The target was a STAS/SEC14 domain-containing protein from Lysobacter, possibly just one of its domains: MEVTMQTDVRIAGDTLILRIEGHATLADARAAAFDAVMLCRDRGLRRLLLDFLDAAVEPPPFYVQRIDIVQEWAEAAPDGFSLALAAPEALLRPDRAGLYVASRLGLDAHAFTDRVEADRWLRQVRPEETPHERRPAP

The starting design was an 89-residue minibinder: MSASSRRGGGLTDEEYERLFRRLERLGVDLVAPQMRRFYRALAAAAQNPTVTPGLLSPEAAEALDELKRQGVISDEASQAVEEEFRRRA

Folding the sequences together gives this model.
């Protein structure tokens, strides 16, 4: 079933940007995000911005679904991959422990409610260098 | 508040967070690939309004038993899952 979801995929420098707008099911948003990770893998890109700030994903994922989704991304991601998710608080949930799970899988992922902060964080990563050379945030 | 936190056959997000922190303390590898069937069964039950709220669905129980047979989850960790769902039921 088609909902009002609109997607835009572009490359800015060495970053792939997937933007979702409008009303989306979780299944559609999840599929678009997975396709973006696969595109990064196919194109040799190591930075992905998932910009969902103007999306309404209904319903938002449960805690256990977040773990499953992050595992899916980690399995598909190229080496040295960094992922920023910019999304409304309702989509991110207060239990951002999923980011800890991502790091255990070797997926450098972080979530933001502000597009500027997501972009800044993503630009600070150095995909040509090993990830452990980055300074951890305080 | 109970109605806004209630899902079909699942726990609230806070209850899942508490459970999974406990499982990690008991040595469960939450990101083991074998755990994915269990997570999917839990998610499916949570989205199904015909499943009794707070009960461990048959699909989730079968996935949990398989994790025990595979040695991914200990008997103690399996009991923690059952205890958490029993507290809702």
């Amino acid at each position: 079933m088609e909902v009002t979801m609109q997607t835009d995929v572009r490359i800015a420098g060495d970053t792939l940007i997937l933007r979702i707008e409008g009303h989306a099911t979780l299944a559609d948003a999840r599929a678009a995000a997975f396709d973006a990770v696969m595109l990064c893998r196919d194109r040799g890109l190591r930075r992905l911005l998932l910009d969902f700030l103007d999306a309404a994903v209904e319903p938002p994922p449960f805690y256990v679904q977040r773990i499953d989704i992050v595992q899916e991304w980690a399995e598909a991601a190229p080496d040295g991959f960094s992922l920023a998710l910019a999304a409304p608080e309702a989509l991110l949930r207060p239990d951002r422990a999923g980011l800890y799970v991502a790091s255990r899988l070797g997926l450098d992922a972080h979530a933001f409610t502000d597009r500027v902060e997501a972009d800044r964080w993503l630009r600070q990563v150095r995909p040509e260098e090993t990830p452990h050379e980055r300074r951890p945030a305080p | 508040m109970s109605a806004s936190s209630r899902r079909g056959g699942g726990l609230t997000d806070e209850e899942y967070e508490r459970l999974f922190r406990r499982l990690e303390r008991l040595g469960v590898d939450l990101v083991a690939p074998q755990m994915r069937r269990f997570y999917r069964a839990l998610a499916a039950a949570a989205q199904n309004p015909t499943v009794t709220p707070g009960l461990l669905s048959p699909e989730a129980a079968e996935a949990l038993d398989e994790l025990k047979r595979q040695g991914v989850i200990s008997d103690e960790a399996s009991q923690a899952v059952e205890e958490e769902f029993r507290r809702r039921a």

The binder's first two helices lay against the target's Phe62 and the helical stretch from Tyr63 to Glu75, with further contacts around Arg104 and Leu105. All structures and binding outcomes here were computed, and none was checked by experiment. Each design was made from the incumbent, the best design up to that point, and compared with it.

The first design changed binder valine 31 to threonine and arginine 36 to leucine. Val31, in a loop, had touched target Leu105 and hydrogen-bonded to Gln71 through its backbone. Arg36, in helix 2, had formed salt bridges with target Asp68 and Glu75. The predicted interaction suffered, and no reliable pose emerged. Losing a positive charge beside those acids was a plausible cause, though threonine may have contributed.

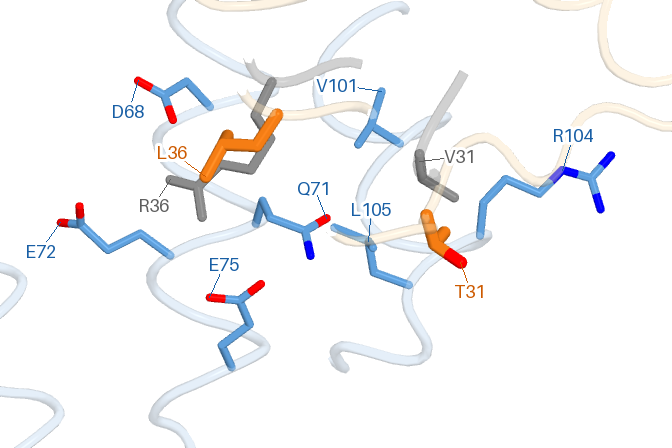
Valine 31 to threonine and arginine 36 to leucine near target Asp68, Gln71, Glu75 and Leu105, with old side chains gray, new ones orange and target residues blue. The close-ups each come from a single predicted structure, whose polar contacts are dashed; the description keeps to bonds found in a majority of the models.

Next came valine 31 to alanine with tyrosine 39 to arginine. Val31 had rested on target Leu105, and Tyr39, in helix 2, on Val64 and Ile67. Against the incumbent, the pair likely tied on binding and was not kept. Ala31 touched target Arg104 and Leu105, while Arg39 stayed on Ile67, paired with Asp68 and hydrogen-bonded to Gln71. The new polar contacts may have offset lost hydrophobic packing.

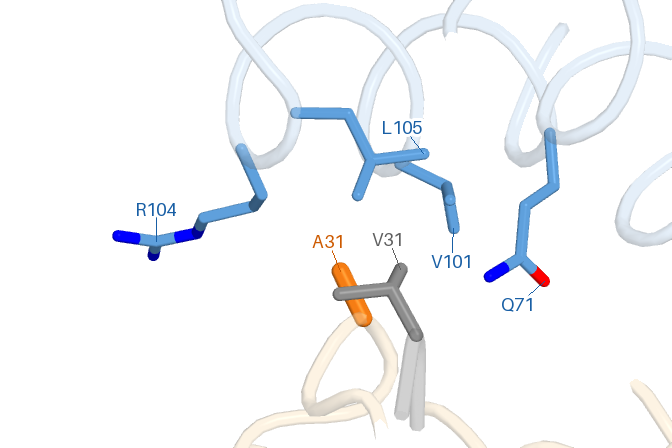
Valine 31 to alanine beside target Gln71, Val101, Arg104 and Leu105.

Arginine 40 to histidine altered a helix 2 residue that had paired with target Asp68 while lying close to target Arg30. Predicted recognition of the target was better, and this design became the incumbent. His40 hydrogen-bonded to Asp68, and binder Arg6 gained a hydrogen bond to the target's Pro60 backbone. The shorter, mostly neutral histidine probably satisfied the acid without repelling Arg30.

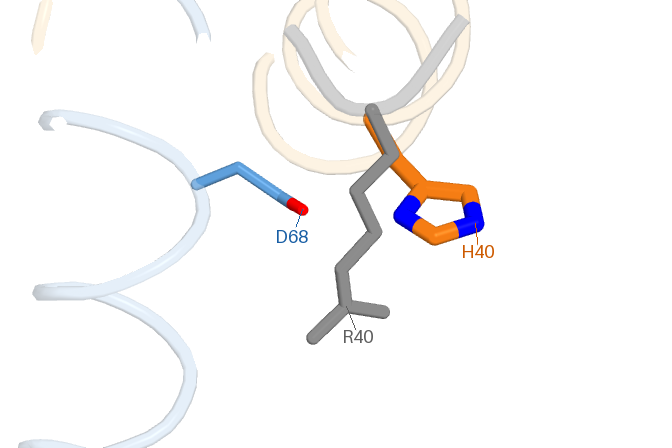
Arginine 40 to histidine beside target Asp68, with the old binder laid onto the new pose.

Tyrosine 39 to asparagine was combined with alanine 43 to glutamate, both in helix 2. Tyr39 had contacted target Ile67 and Gln71, and Ala43 had nestled against Val64, Gln65 and Asp68. The substitutions seemed to diminish predicted affinity greatly, and the binder could not be placed with confidence. Glutamate may have crowded and repelled Asp68, and asparagine would have been a poor partner for Ile67.

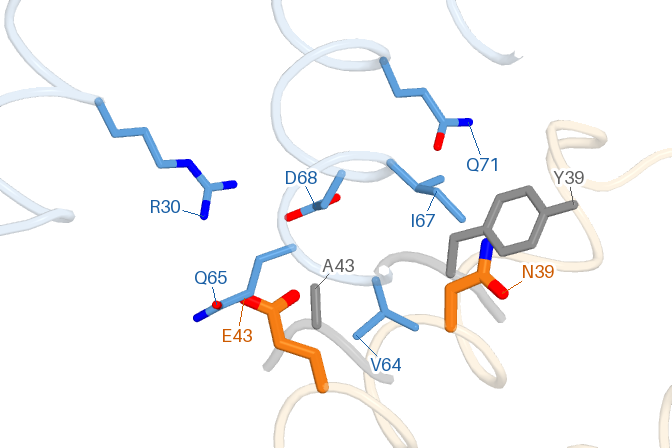
Tyrosine 39 to asparagine and alanine 43 to glutamate near target Val64, Gln65, Ile67 and Asp68.

Another design changed arginine 21 to alanine and leucine 42 to phenylalanine. Arg21, in helix 1, had no stable target contact, while Leu42, in helix 2, had touched target Val64. In the computational screen, the pair was predicted to weaken binding. Phe42 still met Val64, but the pose shifted and binder Arg6 lost its hydrogen bond to target Pro60. The larger ring may have displaced the binder, although the substitutions were not tested apart.

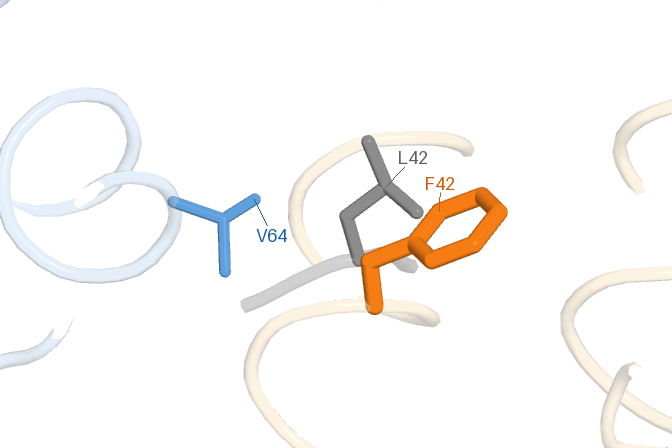
Leucine 42 to phenylalanine beside target Val64.

Alanine 43 to tyrosine came with alanine 46 to serine. Ala43 had faced target Val64, Gln65 and Asp68, and Ala46, a turn along the helix, Phe62 and Gln65. The modelled interaction suffered badly, leaving no dependable pose. Tyrosine was probably too large for so close an approach, and serine may have been too polar for Phe62.

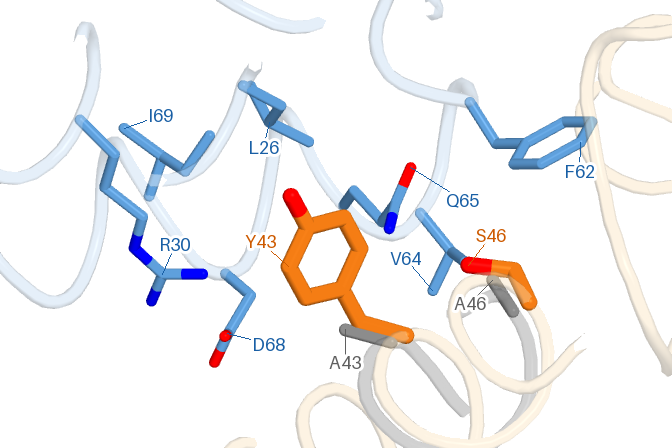
Alanine 43 to tyrosine and alanine 46 to serine near target Phe62, Val64, Gln65 and Asp68, with the variant laid onto the earlier pose.

Alanine 46 to valine was paired with proline 53 to alanine. Ala46 had touched target Phe62 and Gln65, whereas Pro53, in a loop, had no persistent target contact. Against the incumbent, this design likely won on binding, and both substitutions were carried forward. Val46 kept the same partners, Ala53 stayed clear of the target, and binder Tyr16 gained contact with Phe62. Valine plausibly filled the space beside that ring better, but an effect of the loop change could not be excluded.

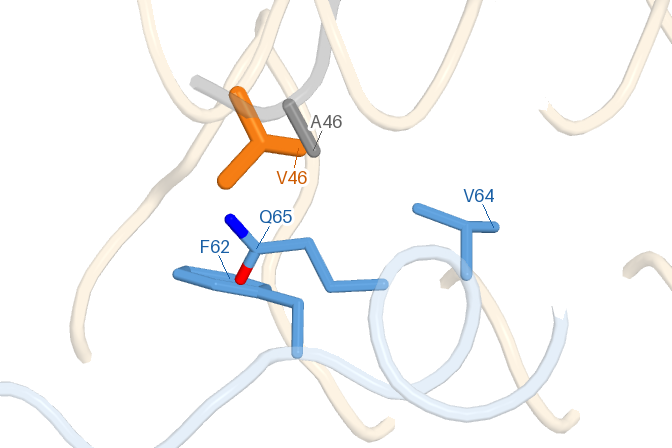
Alanine 46 to valine beside target Phe62, Val64 and Gln65.

Arginine 36 to glutamate reversed the charge of a residue that had lain against target Gln71 and paired with Glu75. Predicted recognition was far poorer, and the model settled on no convincing pose. This lone substitution probably turned attraction to the target's acidic patch into repulsion.

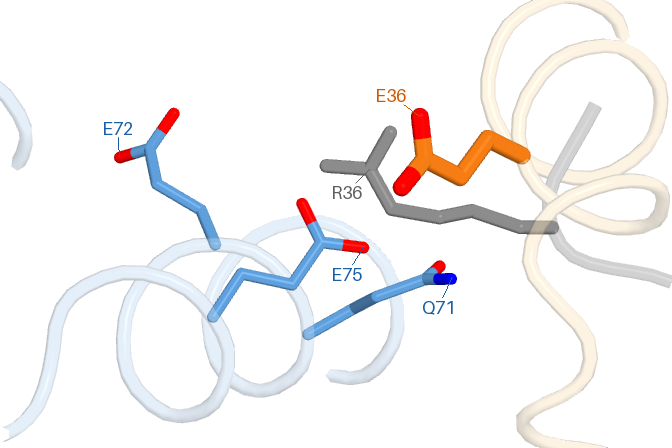
Arginine 36 to glutamate near target Gln71, Glu72 and Glu75.

Tyrosine 39 to valine was tried with glutamine 47 to alanine. Tyr39 had lain on target Ile67 and Gln71, and Gln47, in helix 2, had only grazed Gln65. The pair seemed to enhance predicted affinity greatly, and the design became the incumbent. Val39 touched Ile67 alone, Ala47 still just brushed Gln65, and binder Arg36 regained its salt bridge with target Asp68. Removing the bulky ring may have let Arg36 reach that acid, though Ala47 could have shared the credit.

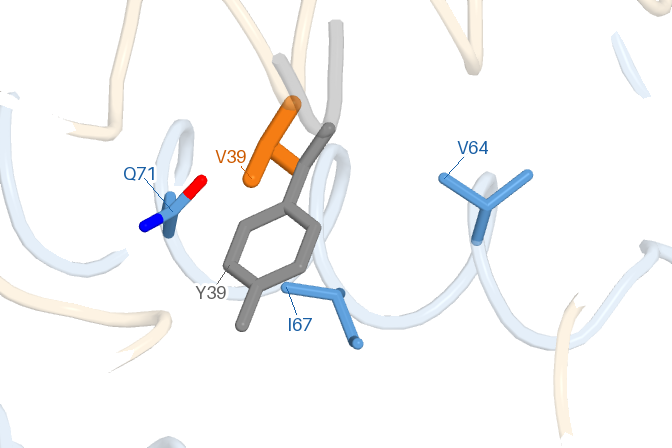
Tyrosine 39 to valine near target Val64, Ile67 and Gln71.

Binder aspartate 75 to serine changed a helix 4 residue with no regular target contact. The screen predicted essentially unchanged binding, and the incumbent stayed. Ser75 made no contact either, as expected so far from the interface.

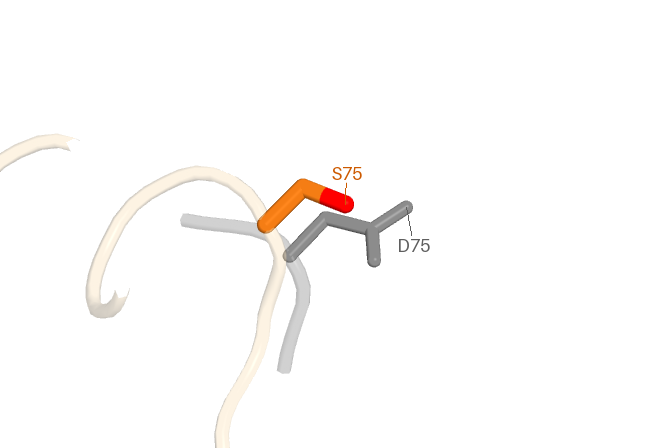
Aspartate 75 to serine, with no target residue close enough to be drawn.

Alanine 3 to leucine, in the N-terminal loop, accompanied glutamate 24 to arginine, in helix 1. Neither old residue had a lasting target contact in the incumbent. The predicted interaction was about the same, and neither substitution was kept. Leu3 reached target Pro60 and Arg24 reached Tyr100, but these contacts were perhaps too peripheral to matter.

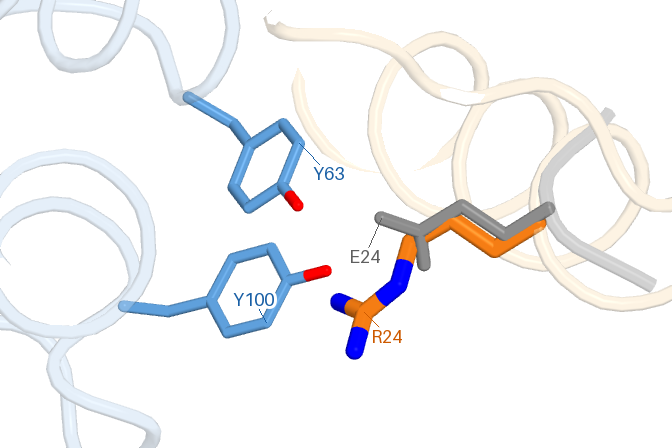
Glutamate 24 to arginine near target Tyr63 and Tyr100.

Valine 39 to tyrosine was combined with valine 46 to isoleucine. Val39 had touched target Ile67, and Val46 had touched Phe62 and Gln65. Against the incumbent, the pair likely lost on binding. Ile46 kept its partners and Tyr39 added target Val64, but binder Phe20 left Ile67 and binder Arg36 lost its salt bridge with Asp68. This fitted the idea that a ring at position 39 hindered Arg36, without clearing isoleucine of blame.

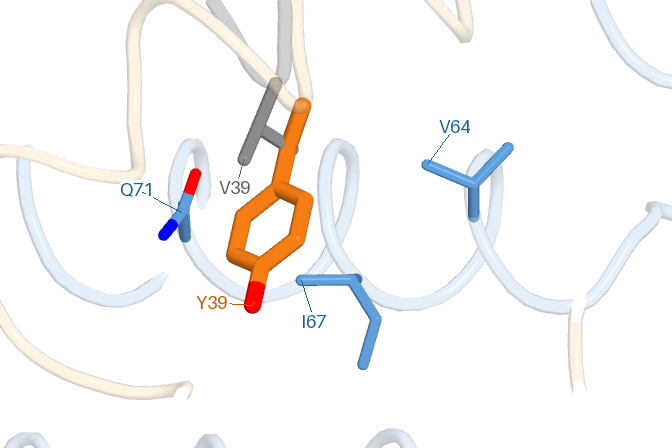
Valine 39 to tyrosine near target Val64, Ile67 and Gln71.

Phenylalanine 20 to leucine came with aspartate 29 to asparagine. Phe20, in helix 1, had covered target Tyr63, Val64 and Ile67, and Asp29, in a loop, had paired with Arg104. Modelled recognition was far poorer, with no trustworthy pose. The design gave up both an aromatic ring and a complementary charge, and either loss could have been responsible.

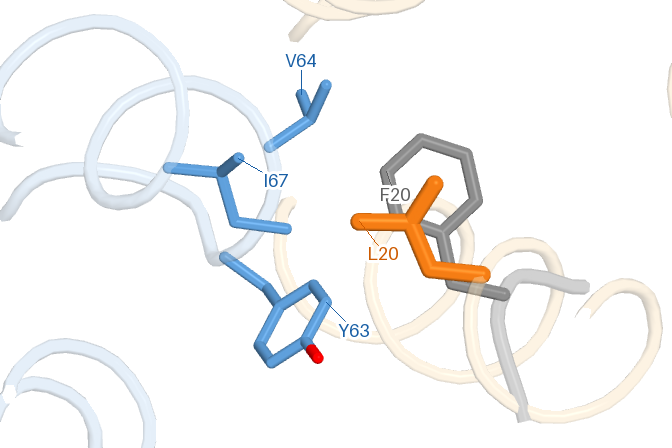
Phenylalanine 20 to leucine near target Tyr63, Val64 and Ile67, with the variant laid onto the earlier pose.

Phenylalanine 20 to valine was joined by valine 46 to isoleucine. Phe20 had spanned target Tyr63, Val64 and Ile67, while Val46 had met Phe62 and Gln65. The substitutions seemed to diminish predicted affinity. Ile46 held the same contacts, but Val20 reached only Tyr63, and binder Arg6 let go of target Pro59, Pro60 and Phe62. Valine was probably too short to cover the hydrophobic patch, though isoleucine's share was again unknown.

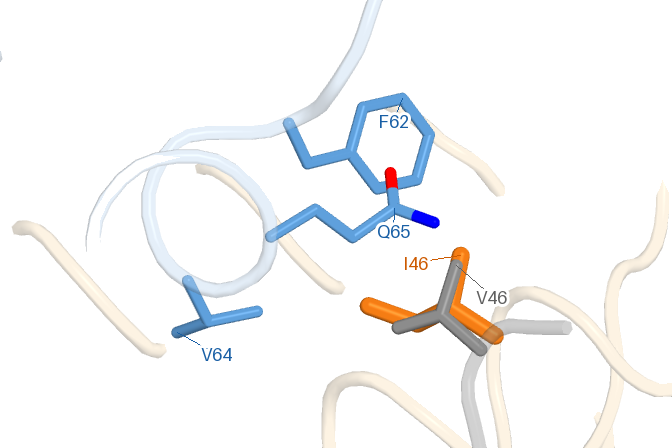
Valine 46 to isoleucine beside target Phe62, Val64 and Gln65.

Valine 31 to serine was tested with valine 46 to glycine. Val31 had sat against target Val101, Arg104 and Leu105, and Val46 against Phe62 and Gln65. The screen predicted weaker binding. Ser31 no longer reached Val101, Gly46 scarcely met Phe62, and binder Arg6 again lost its contacts. Both substitutions removed hydrophobic surface, and glycine may also have loosened helix 2.

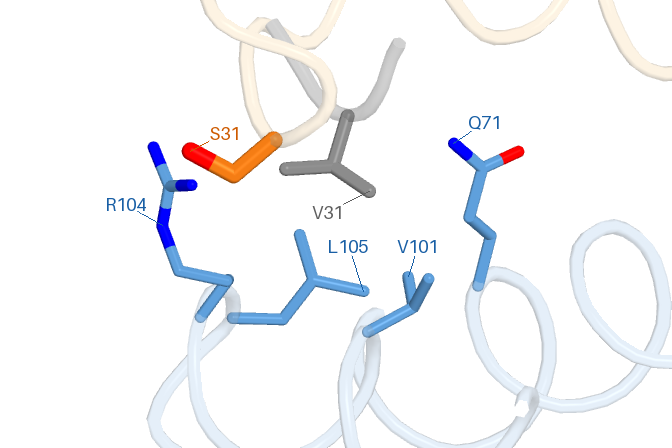
Valine 31 to serine near target Val101, Arg104 and Leu105.

Glutamate 17 to aspartate was paired with arginine 36 to glutamine. Glu17, in helix 1, had touched target Tyr63. Arg36 had formed salt bridges with target Asp68 and Glu75 and a hydrogen bond with Gln71. The computed interaction suffered. The shorter Asp17 had no steady partner, and Gln36 only hydrogen-bonded to Glu75. A neutral amide probably could not replace arginine's charge, although the lost Tyr63 contact may also have counted.

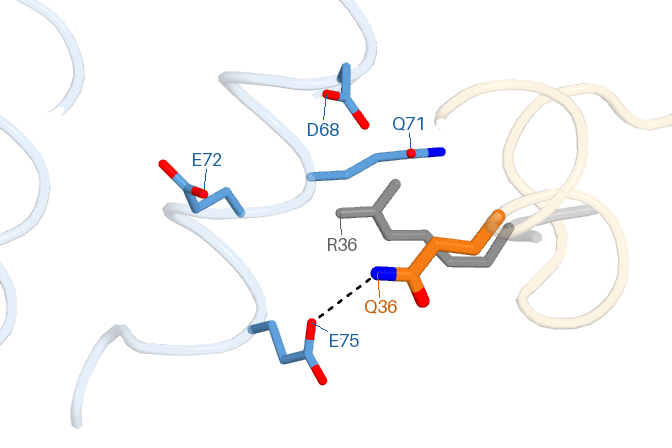
Arginine 36 to glutamine near target Asp68, Gln71, Glu72 and Glu75.

Aspartate 13 to arginine replaced a helix 1 residue that had touched target Phe62 and hydrogen-bonded to the Tyr63 backbone. Against the incumbent, it likely lost on binding. Arg13 hydrogen-bonded to the backbone of target Pro60 and Pro61 and lay against Pro60 and Phe62, while binder Arg6 lost its hold on that loop. The new arginine apparently displaced Arg6, and it also gave up the bond to Tyr63.

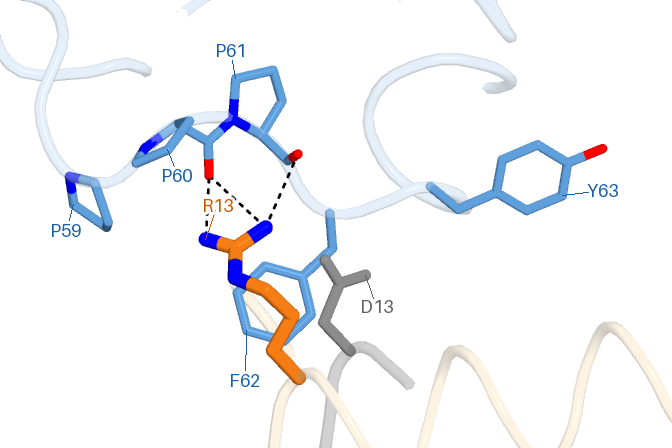
Aspartate 13 to arginine beside target Pro59 through Tyr63.

The best design overall carried tyrosine 39 to valine, arginine 40 to histidine, alanine 46 to valine, glutamine 47 to alanine and proline 53 to alanine. It had a confidently modelled interface and was predicted to bind far better than the start. Its sequence was: MSASSRRGGGLTDEEYERLFRRLERLGVDLVAPQMRRFVHALAAAVANPTVTAGLLSPEAAEALDELKRQGVISDEASQAVEEEFRRRA

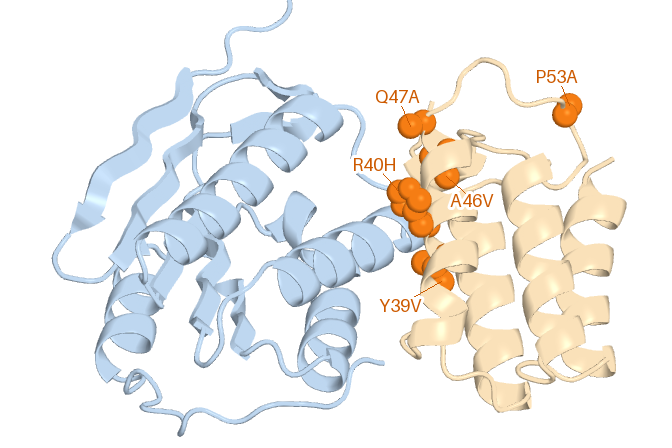
The final complex, with the target pale blue, the binder pale orange and side chains that differ from the start as orange spheres.

The predictions favored a snug hydrophobic fit over target Phe62, Tyr63, Val64 and Ile67, using an aromatic ring at binder position 20, compact valines at 39 and 46, and a small alanine at 43. These preferences came from paired substitutions, so each remained an inference. The target's acidic patch favored arginine at binder position 36, reaching Asp68 and Glu75, and histidine over arginine at 40, near target Arg30.

At the edges, the favored design held the target's Pro59 to Tyr63 stretch with binder Arg6 and Asp13, paired binder Asp29 with target Arg104, and set binder Val31 against target Val101 and Leu105, although alanine there was tolerated in one pairing. The predictions argued most directly against an acid at binder position 36 or an arginine at 13. They also disfavored designs with a large or charged residue at 43, a smaller one at 20, or serine, glycine or isoleucine at 46.